A binder to this site on the small ribosomal subunit protein uS7 had to fit an uneven surface of helix, strand and loop. Aromatic and aliphatic side chains lay among charged ones, so the chemical problem was to bury nonpolar surface without stranding polar groups away from water. The structures and outcomes described here were all computed, and no measured affinity supports them.

The target sequence was: MPRKVTKKLQRELKPDRKYQSVLVQRLINKSMLDGKKLLAERAVYSALEQAAKKLNSEDPLEVFEKALRNVSPNFEVKSRRVGGANYQIPFPVQGHRQLHYAFSWMVQSARARSGMPYDKRLAAEIVDAYNEAGAAFKKKEDTHKMAEANRAFAHFARG

The starting minibinder was: DEEVERIVDEVMRGEPPDEETRRMARTVVRDFRRAGVSYSEIRELLLKGKKAFGSIKTFLRFFMQ

A model of the two together, with the target as the first chain:
Amino acid sequence: MPRKVTKKLQRELKPDRKYQSVLVQRLINKSMLDGKKLLAERAVYSALEQAAKKLNSEDPLEVFEKALRNVSPNFEVKSRRVGGANYQIPFPVQGHRQLHYAFSWMVQSARARSGMPYDKRLAAEIVDAYNEAGAAFKKKEDTHKMAEANRAFAHFARG
Amino acid sequence: DEEVERIVDEVMRGEPPDEETRRMARTVVRDFRRAGVSYSEIRELLLKGKKAFGSIKTFLRFFMQ
């Protein structure tokens, strides 16, 4: 007999089995290829342990959470038409969209690394993000640079 | 017009000569002026973008993708 679903409008996500973290489960789901959940799960757990070891940390979850916070943006840029051209205009992002960009950028940046298995690539990206470096952090940083300049413009528009 | 070129000259100061970058800057000034943004506000937007990205060329290429 199915249990009553809560008010959530999105698919409810259960925590991962090892760290009991919804964030770790989201990383597993983002890392999954061709529906191969077990392979993605093993790769993520390996990556988290490798990253913690590299940073001399006893807490792989804390390492991941800090890395994730470091690459979570407060803004996104959207293409908008102004006169005859398109411009990258910043808009604030909230809650789940901040995490959406953080997970997407971290996995994309890890996959773009070369010369090693995915678990090592993900570990390297997490270590770099923890240290405010790497491609995922640079994506967040560039977005914030754009938002800073365009936010000043928005303050001058009076209409 | 004179104010457009004055702003473009100012934001190009200290930059290598580059006709494409000048053209992009003119486009921003004209588009935003027609949209009702004052020349003073456009000038400040371009100068802040230049500072944040290290050069006007780098800023404009990101801003006008």
């Amino acid at each position: 007999m199915p249990r009553k679903v809560t008010k959530k409008l999105q698919r409810e996500l259960k925590p991962d089995r090892k760290y009991q973290s919804v964030l770790v489960q989201r990383l597993i789901n983002k890392s999954m290829l061709d529906g191969k959940k077990l392979l993605a799960e093993r790769a993520v757990y390996s990556a988290l342990e490798q990253a913690a070891k590299k940073l001399n940390s006893e807490d792989p979850l804390e390492v991941f959470e800090k890395a994730l916070r470091n690459v979570s943006p407060n803004f996104e840029v959207k293409s908008r038409r102004v006169g005859g051209a398109n411009y990258q205009i910043p808009f604030p992002v909230q809650g789940h969209r901040q995490l959406h960009y953080a997970f997407s950028w971290m996995v994309q940046s890890a996959r773009a690394r070369s010369g090693m298995p995915y678990d090592k690539r993900l570990a390297a990206e997490i270590v770099d993000a923890y240290n405010e470096a790497g491609a995922a952090f640079k994506k967040k940083e560039d977005t914030h640079k754009m938002a800073e300049a365009n936010r000043a413009f928005a303050h001058f528009a009076r209409g | 017009d004179e104010e457009v070129e004055r702003i473009v000259d100012e934001v190009m100061r200290g930059e290598p000569p580059d006709e494409e970058t000048r053209r992009m800057a003119r486009t921003v000034v004209r588009d935003f002026r027609r949209a009702g943004v004052s020349y003073s506000e456009i000038r400040e937007l371009l100068l802040k973008g230049k500072k944040a990205f290290g050069s006007i060329k780098t800023f404009l290429r990101f801003f006008m993708q």

The binder had 65 residues, so all higher residue numbers refer to the target. Initially, its helix 2 lay against Val82 and Tyr87, helix 3 against Lys145, Met146 and Phe153, and helix 4 against Tyr87, Gln88 and Met146. Each step mutated the running best, and only improvements were carried forward.

## Step 1: E41L+E44P

E41L+E44P was predicted to be harmless. Neither helix 3 glutamate had held a steady target contact, nor did Leu41, and Pro44 only grazed Asn150. Proline can disrupt a helix, but no cost was evident.

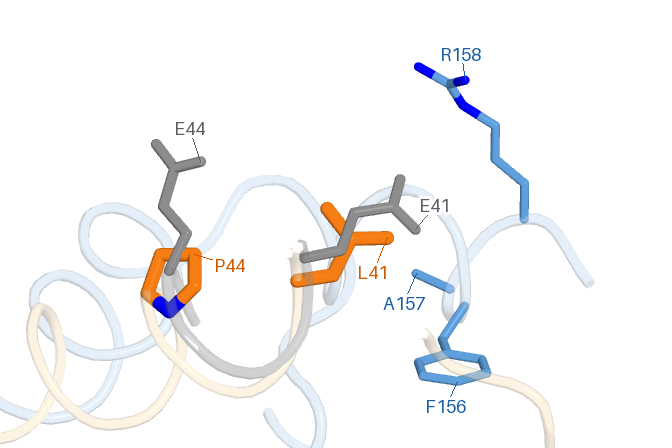
E41L+E44P, with old side chains in gray, new ones in orange, and target Phe156, Ala157 and Arg158 in blue. Each close-up shows one of several predicted models, with close polar atoms joined by dashes; some don't hold up in repeat predictions, and the text doesn't count them.

## Step 2: F63H

F63H scored below the running best. In helix 4, Phe63 had rested against Tyr87, Gln88 and Met146, with a backbone hydrogen bond to Gln88. Histidine kept that bond and added another to the Gln88 backbone, but stopped packing against that residue. A polar ring probably suited these largely nonpolar surroundings less well.

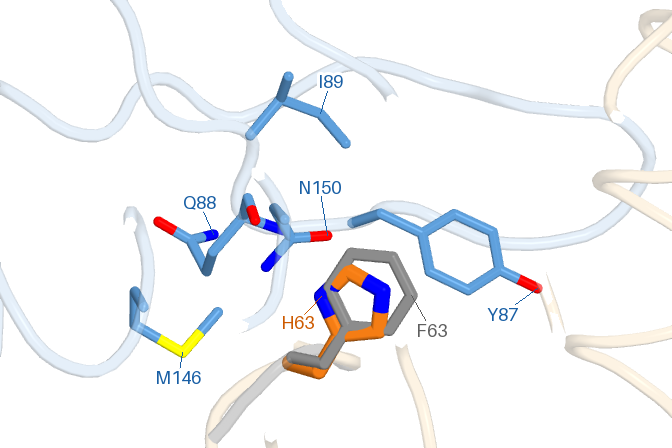
F63H beside target Tyr87, Gln88 and Met146.

## Step 3: E41L+F62N

E41L+F62N was predicted to be tolerated. Position 41 still had no steady partner. Phe62 had leaned on Met146, whereas Asn62 merely brushed Gln88, Asp142 and Met146, suggesting that this helix 4 ring was dispensable.

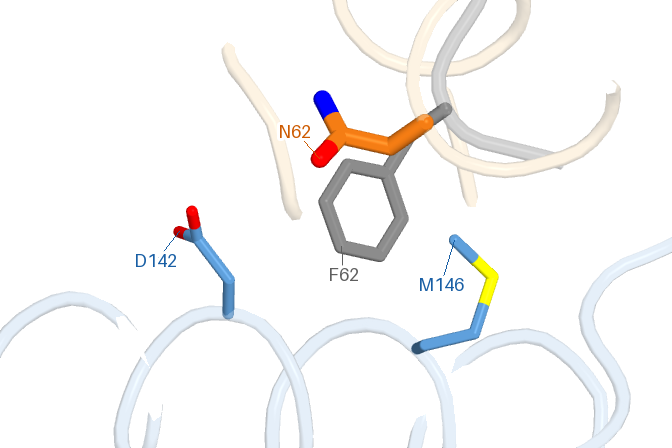
F62N near target Asp142 and Met146.

## Step 4: R13K

R13K scored level with the running best. The mutation preserved the positive charge at a loop position where neither side chain engaged the target consistently.

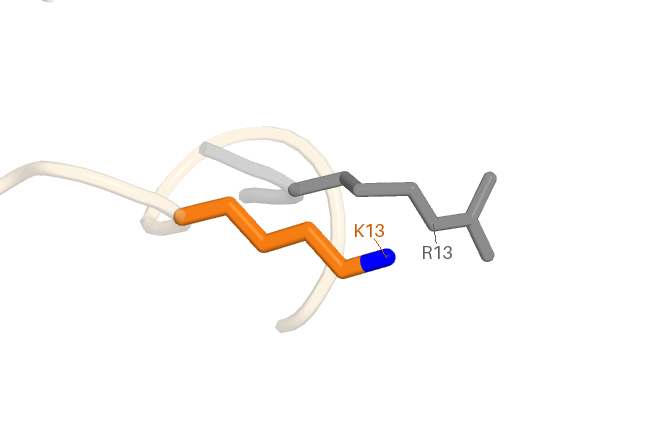
R13K, with no target residue near enough to be drawn.

## Step 5: E41F

E41F made no appreciable difference in silico. The ring offered more nonpolar surface than glutamate but likewise found no lasting target contact.

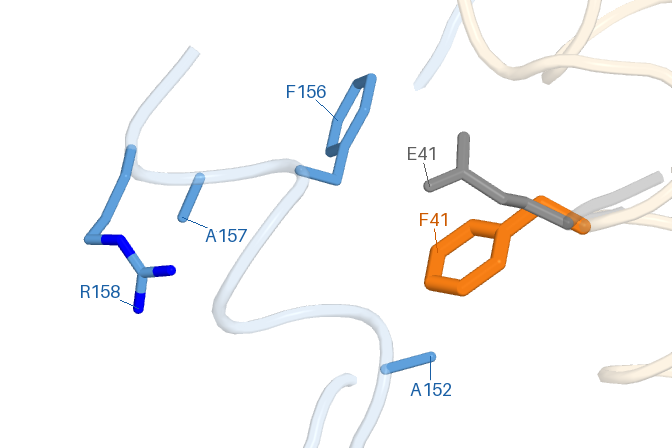
E41F with target Ala152, Phe156 and Arg158.

## Step 6: E41D+F53W

The pair E41D+F53W matched the running best. Asp41 made only glancing contact with Asn150, Arg151 and Ala152. Further along helix 3, Trp53 covered Lys145 and Met146, as phenylalanine had.

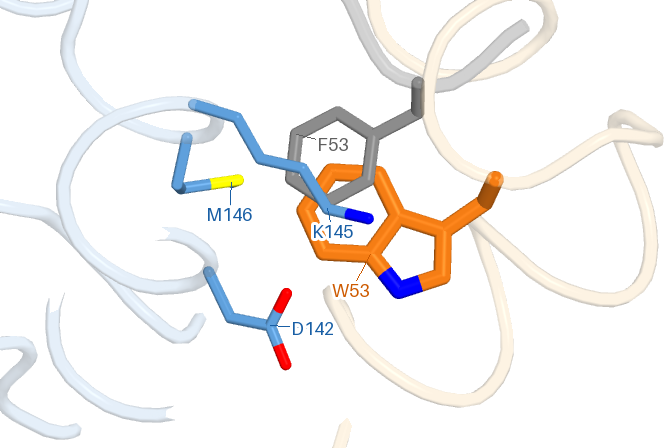
F53W beside target Asp142, Lys145 and Met146.

## Step 7: D31E

D31E was predicted to be harmless. The longer acid in helix 2 gave up packing against Tyr87 but still met Val82 and Gly83. It also retained the hydrogen bonds to Tyr87 and the Gly84 backbone, which may explain the tolerance.

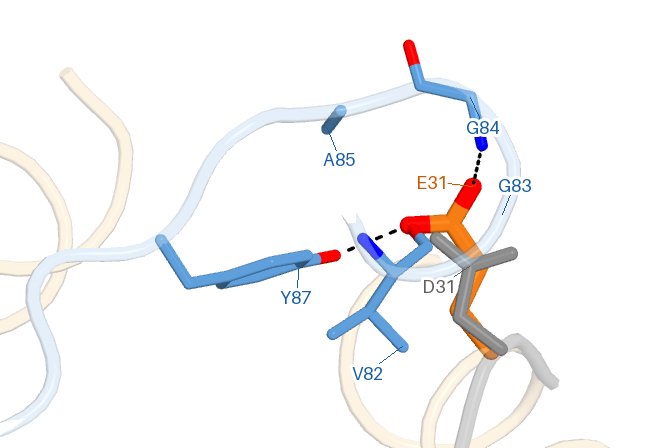
D31E among target Val82, Gly83, Gly84 and Tyr87.

## Step 8: K48I

K48I neither outperformed nor underperformed the running best in silico. Lys48, in helix 3, had scarcely reached Ala149. Isoleucine settled against it, and binder Glu44 gained a salt bridge to Arg151, yet these additions brought no evident benefit.

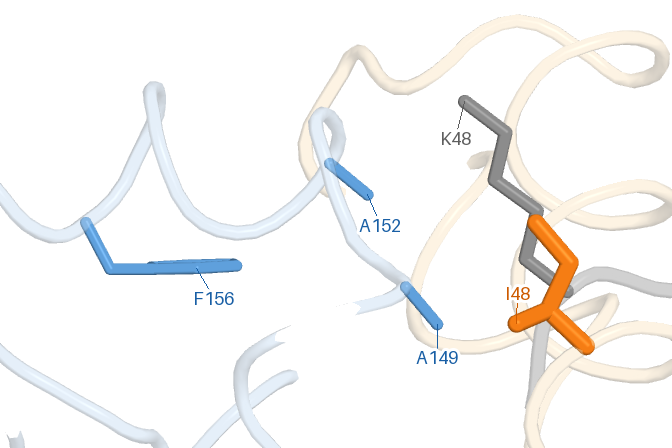
K48I near target Ala149, Ala152 and Phe156.

## Step 9: F53W

On its own, F53W was predicted to be tolerated. The indole kept the contacts with Lys145 and Met146, while binder Val37 gained one with Ala152. The position apparently accommodated a larger aromatic without rewarding it.

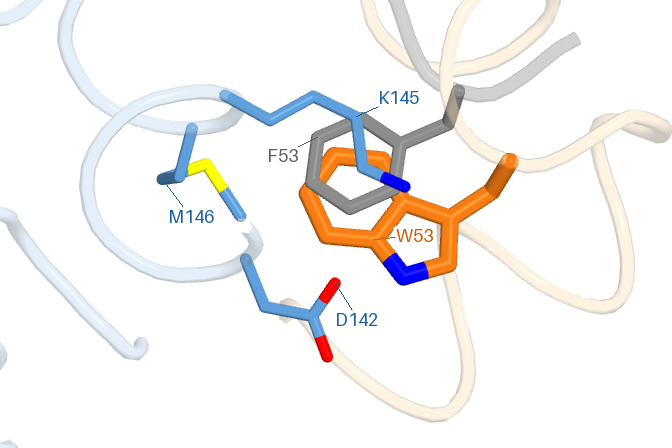
F53W with target Asp142, Lys145 and Met146.

## Step 10: F32Y+E41T

F32Y+E41T scored about the same as the running best, which was still the starting design. Tyr32 preserved the helix 2 contacts with Val82, Tyr87 and Phe153, so there seemed to be room for its hydroxyl. Thr41 remained without a steady partner.

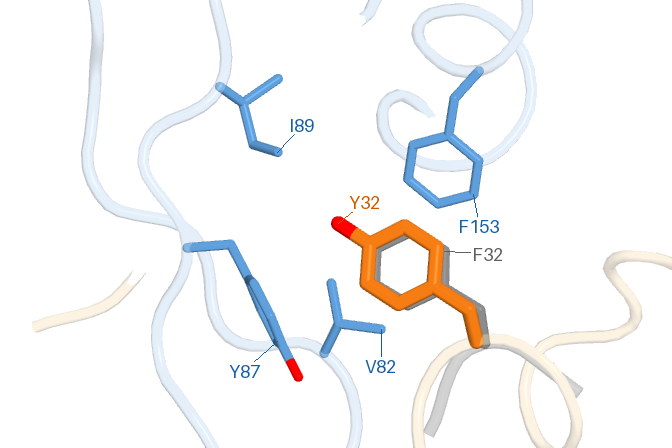
F32Y among target Val82, Tyr87 and Phe153.

## Step 11: K48R

K48R outperformed the running best in silico and was carried forward. Arginine lay against Ala149, which lysine had only skimmed, although this placed its charge near the similarly positive Arg151. Because isoleucine had packed there without benefit, that contact alone did not explain the gain. The long, flat-tipped arginine side chain may have fitted this surface better.

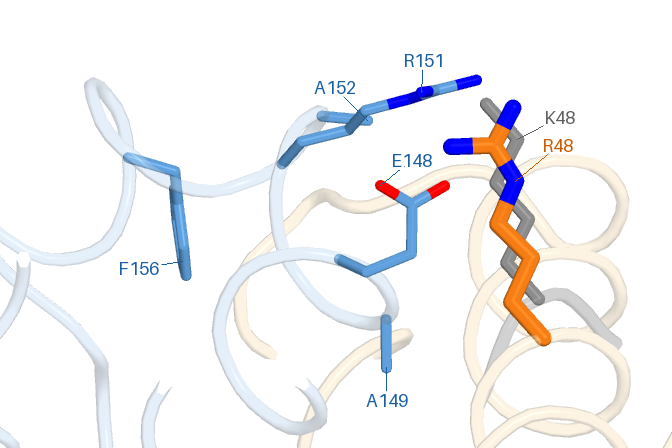
K48R near target Glu148, Ala149 and Arg151.

## Step 12: F63M

F63M was predicted to be harmless. Methionine kept Tyr87, Met146 and the backbone bond to Gln88, but lost the packing against Gln88 and Ile89 that Phe63 made in this design. Binder Asp31 also shifted its packing from Val82 to Gly84. A flexible hydrophobic chain seemed an adequate substitute for the ring.

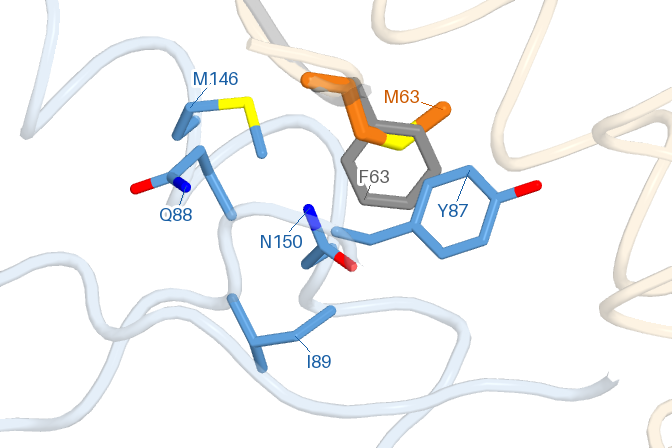
F63M beside target Tyr87, Gln88, Ile89 and Met146.

## Step 13: A52L+F53L

A52L+F53L was predicted to be severely damaging. In helix 3, Leu52 met Glu148 and Ala149 instead of Lys145, while Leu53 kept Lys145 but lost Met146. Binder Phe63 gained a contact with Asn150. Crowding at position 52 or loss of the ring at 53 could have been responsible, but the mutations were not separated.

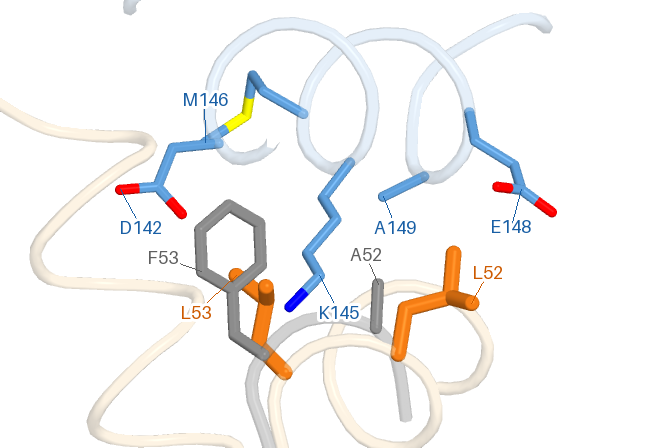
A52L+F53L with target Lys145, Met146, Glu148 and Ala149.

## Step 14: F59Y

With F59Y, the design underperformed in silico. Tyr59, in helix 4, stayed against Met146 and added a hydrogen bond to Asn150, but binder Phe63 lost Ile89. The new bond may not have repaid the cost of desolvating a hydroxyl and disturbing nearby packing.

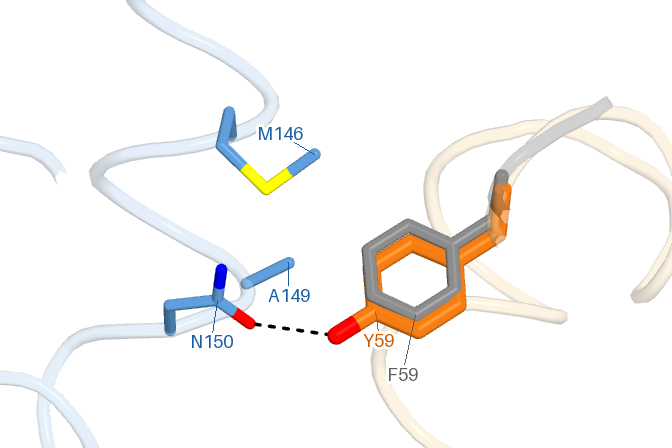
F59Y near target Met146, Ala149 and Asn150.

## Step 15: A35E+L45F

A35E+L45F scored above the running best and replaced it. In helix 2, Glu35 kept alanine's contact with Phe156 and also reached Val82. In helix 3, Phe45 added Met146 and Ala149 to leucine's partners, Asn150 and Phe153. Elsewhere, binder Glu44 gained Ala152 and Phe53 lost Met146. Broader coverage of the target helix was a plausible cause, although neither mutation could be credited alone.

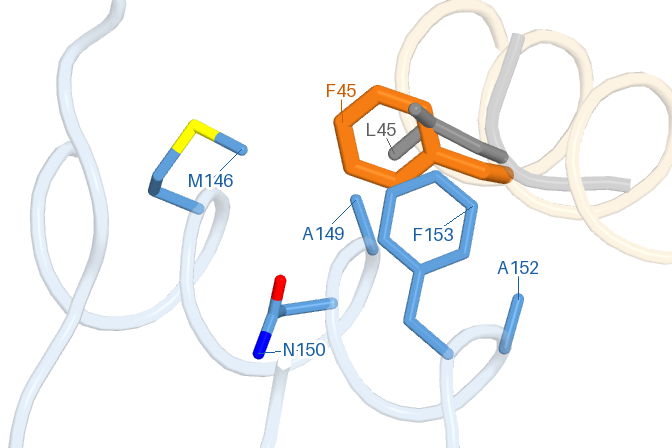
L45F among target Met146, Ala149, Asn150 and Phe153.

## Step 16: F63Q

F63Q scored far below the running best. Glutamine retained Tyr87, Met146 and the backbone bond, and added a hydrogen bond to the Gln88 backbone, but lost packing against Gln88 and Ile89. Binder Phe45 lost Met146 as Phe53 regained it, and Glu35 gained packing and a hydrogen bond at Gly83. Read alongside histidine and methionine, this suggested that nonpolar character mattered more at position 63 than extra hydrogen bonds.

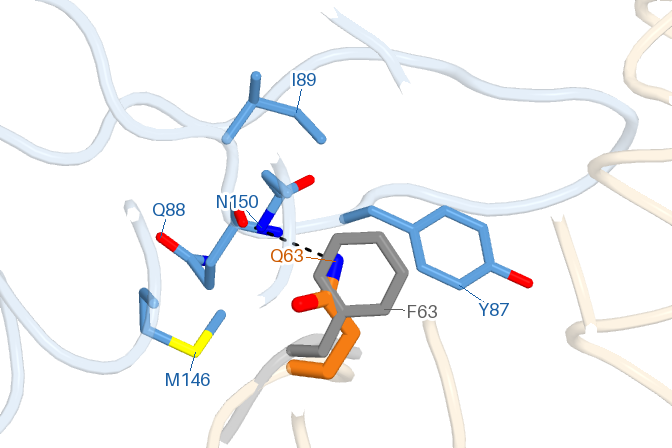
F63Q beside target Tyr87, Gln88, Ile89 and Met146.

## Step 17: E41I

E41I was predicted to be advantageous and was retained. Glu41 by now rested on Phe153, and isoleucine kept that contact, while binder Phe53 regained Met146 and Phe32 lost Phe156. A hydrocarbon probably suited the target ring better than a carboxylate did. Leucine and phenylalanine had brought no gain earlier, perhaps because position 41 then lacked a steady partner, although isoleucine's shape might also have mattered.

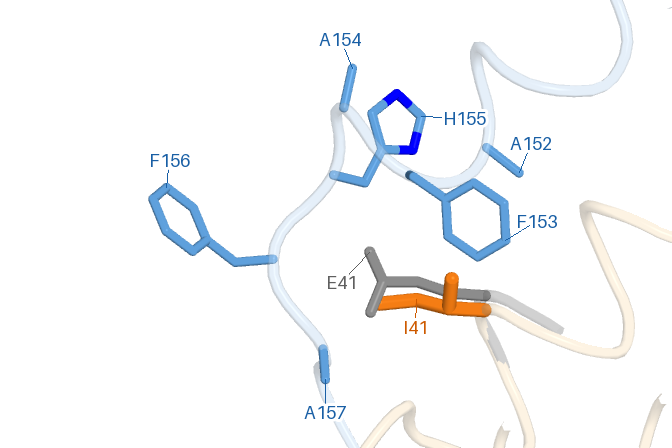
E41I near target Ala152, Phe153 and Phe156.

## The final design and the target's preferences

The overall best carried A35E+E41I+L45F+K48R, scored far above the start and had a confidently predicted interface. Its sequence was: DEEVERIVDEVMRGEPPDEETRRMARTVVRDFRREGVSYSIIREFLLRGKKAFGSIKTFLRFFMQ

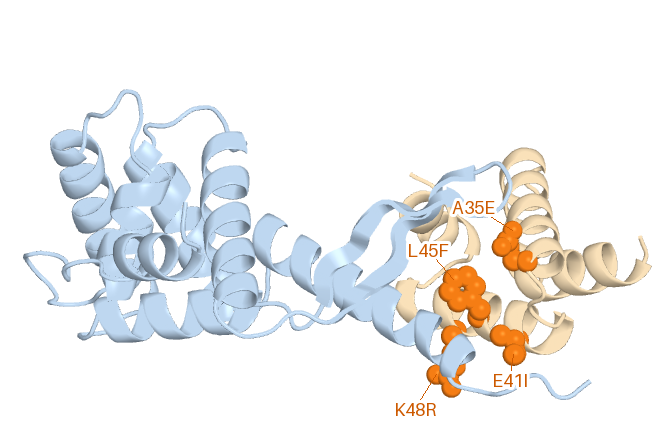
The final complex, with the target in pale blue, the binder in pale orange and the mutated side chains as orange spheres.

The predictions favored hydrophobic coverage of target Tyr87, Met146 and Phe153. Binder Val28, Phe32, Phe63 and Met64 gathered around Tyr87, phenylalanines 45, 53, 59, 62 and 63 around Met146, and Phe32, Val37, Ile41 and Phe45 around Phe153. Position 63, whose backbone paired with Gln88, called for a large nonpolar side chain, either phenylalanine or methionine. Position 59 preferred phenylalanine to tyrosine, whereas 32 accepted tyrosine, 53 tryptophan and 62 even asparagine. Phe45 was favored together with Glu35, and Ile41 once that pair and Arg48 were present.

Among polar positions, either acid served at 31, hydrogen-bonding to Tyr87. Arginine was preferred at 48, where it formed a salt bridge with Glu148 in the final model. The predictions argued against polar side chains at 63 and a hydroxyl at 59, despite the hydrogen bonds they added, and against placing leucine at both 52 and 53.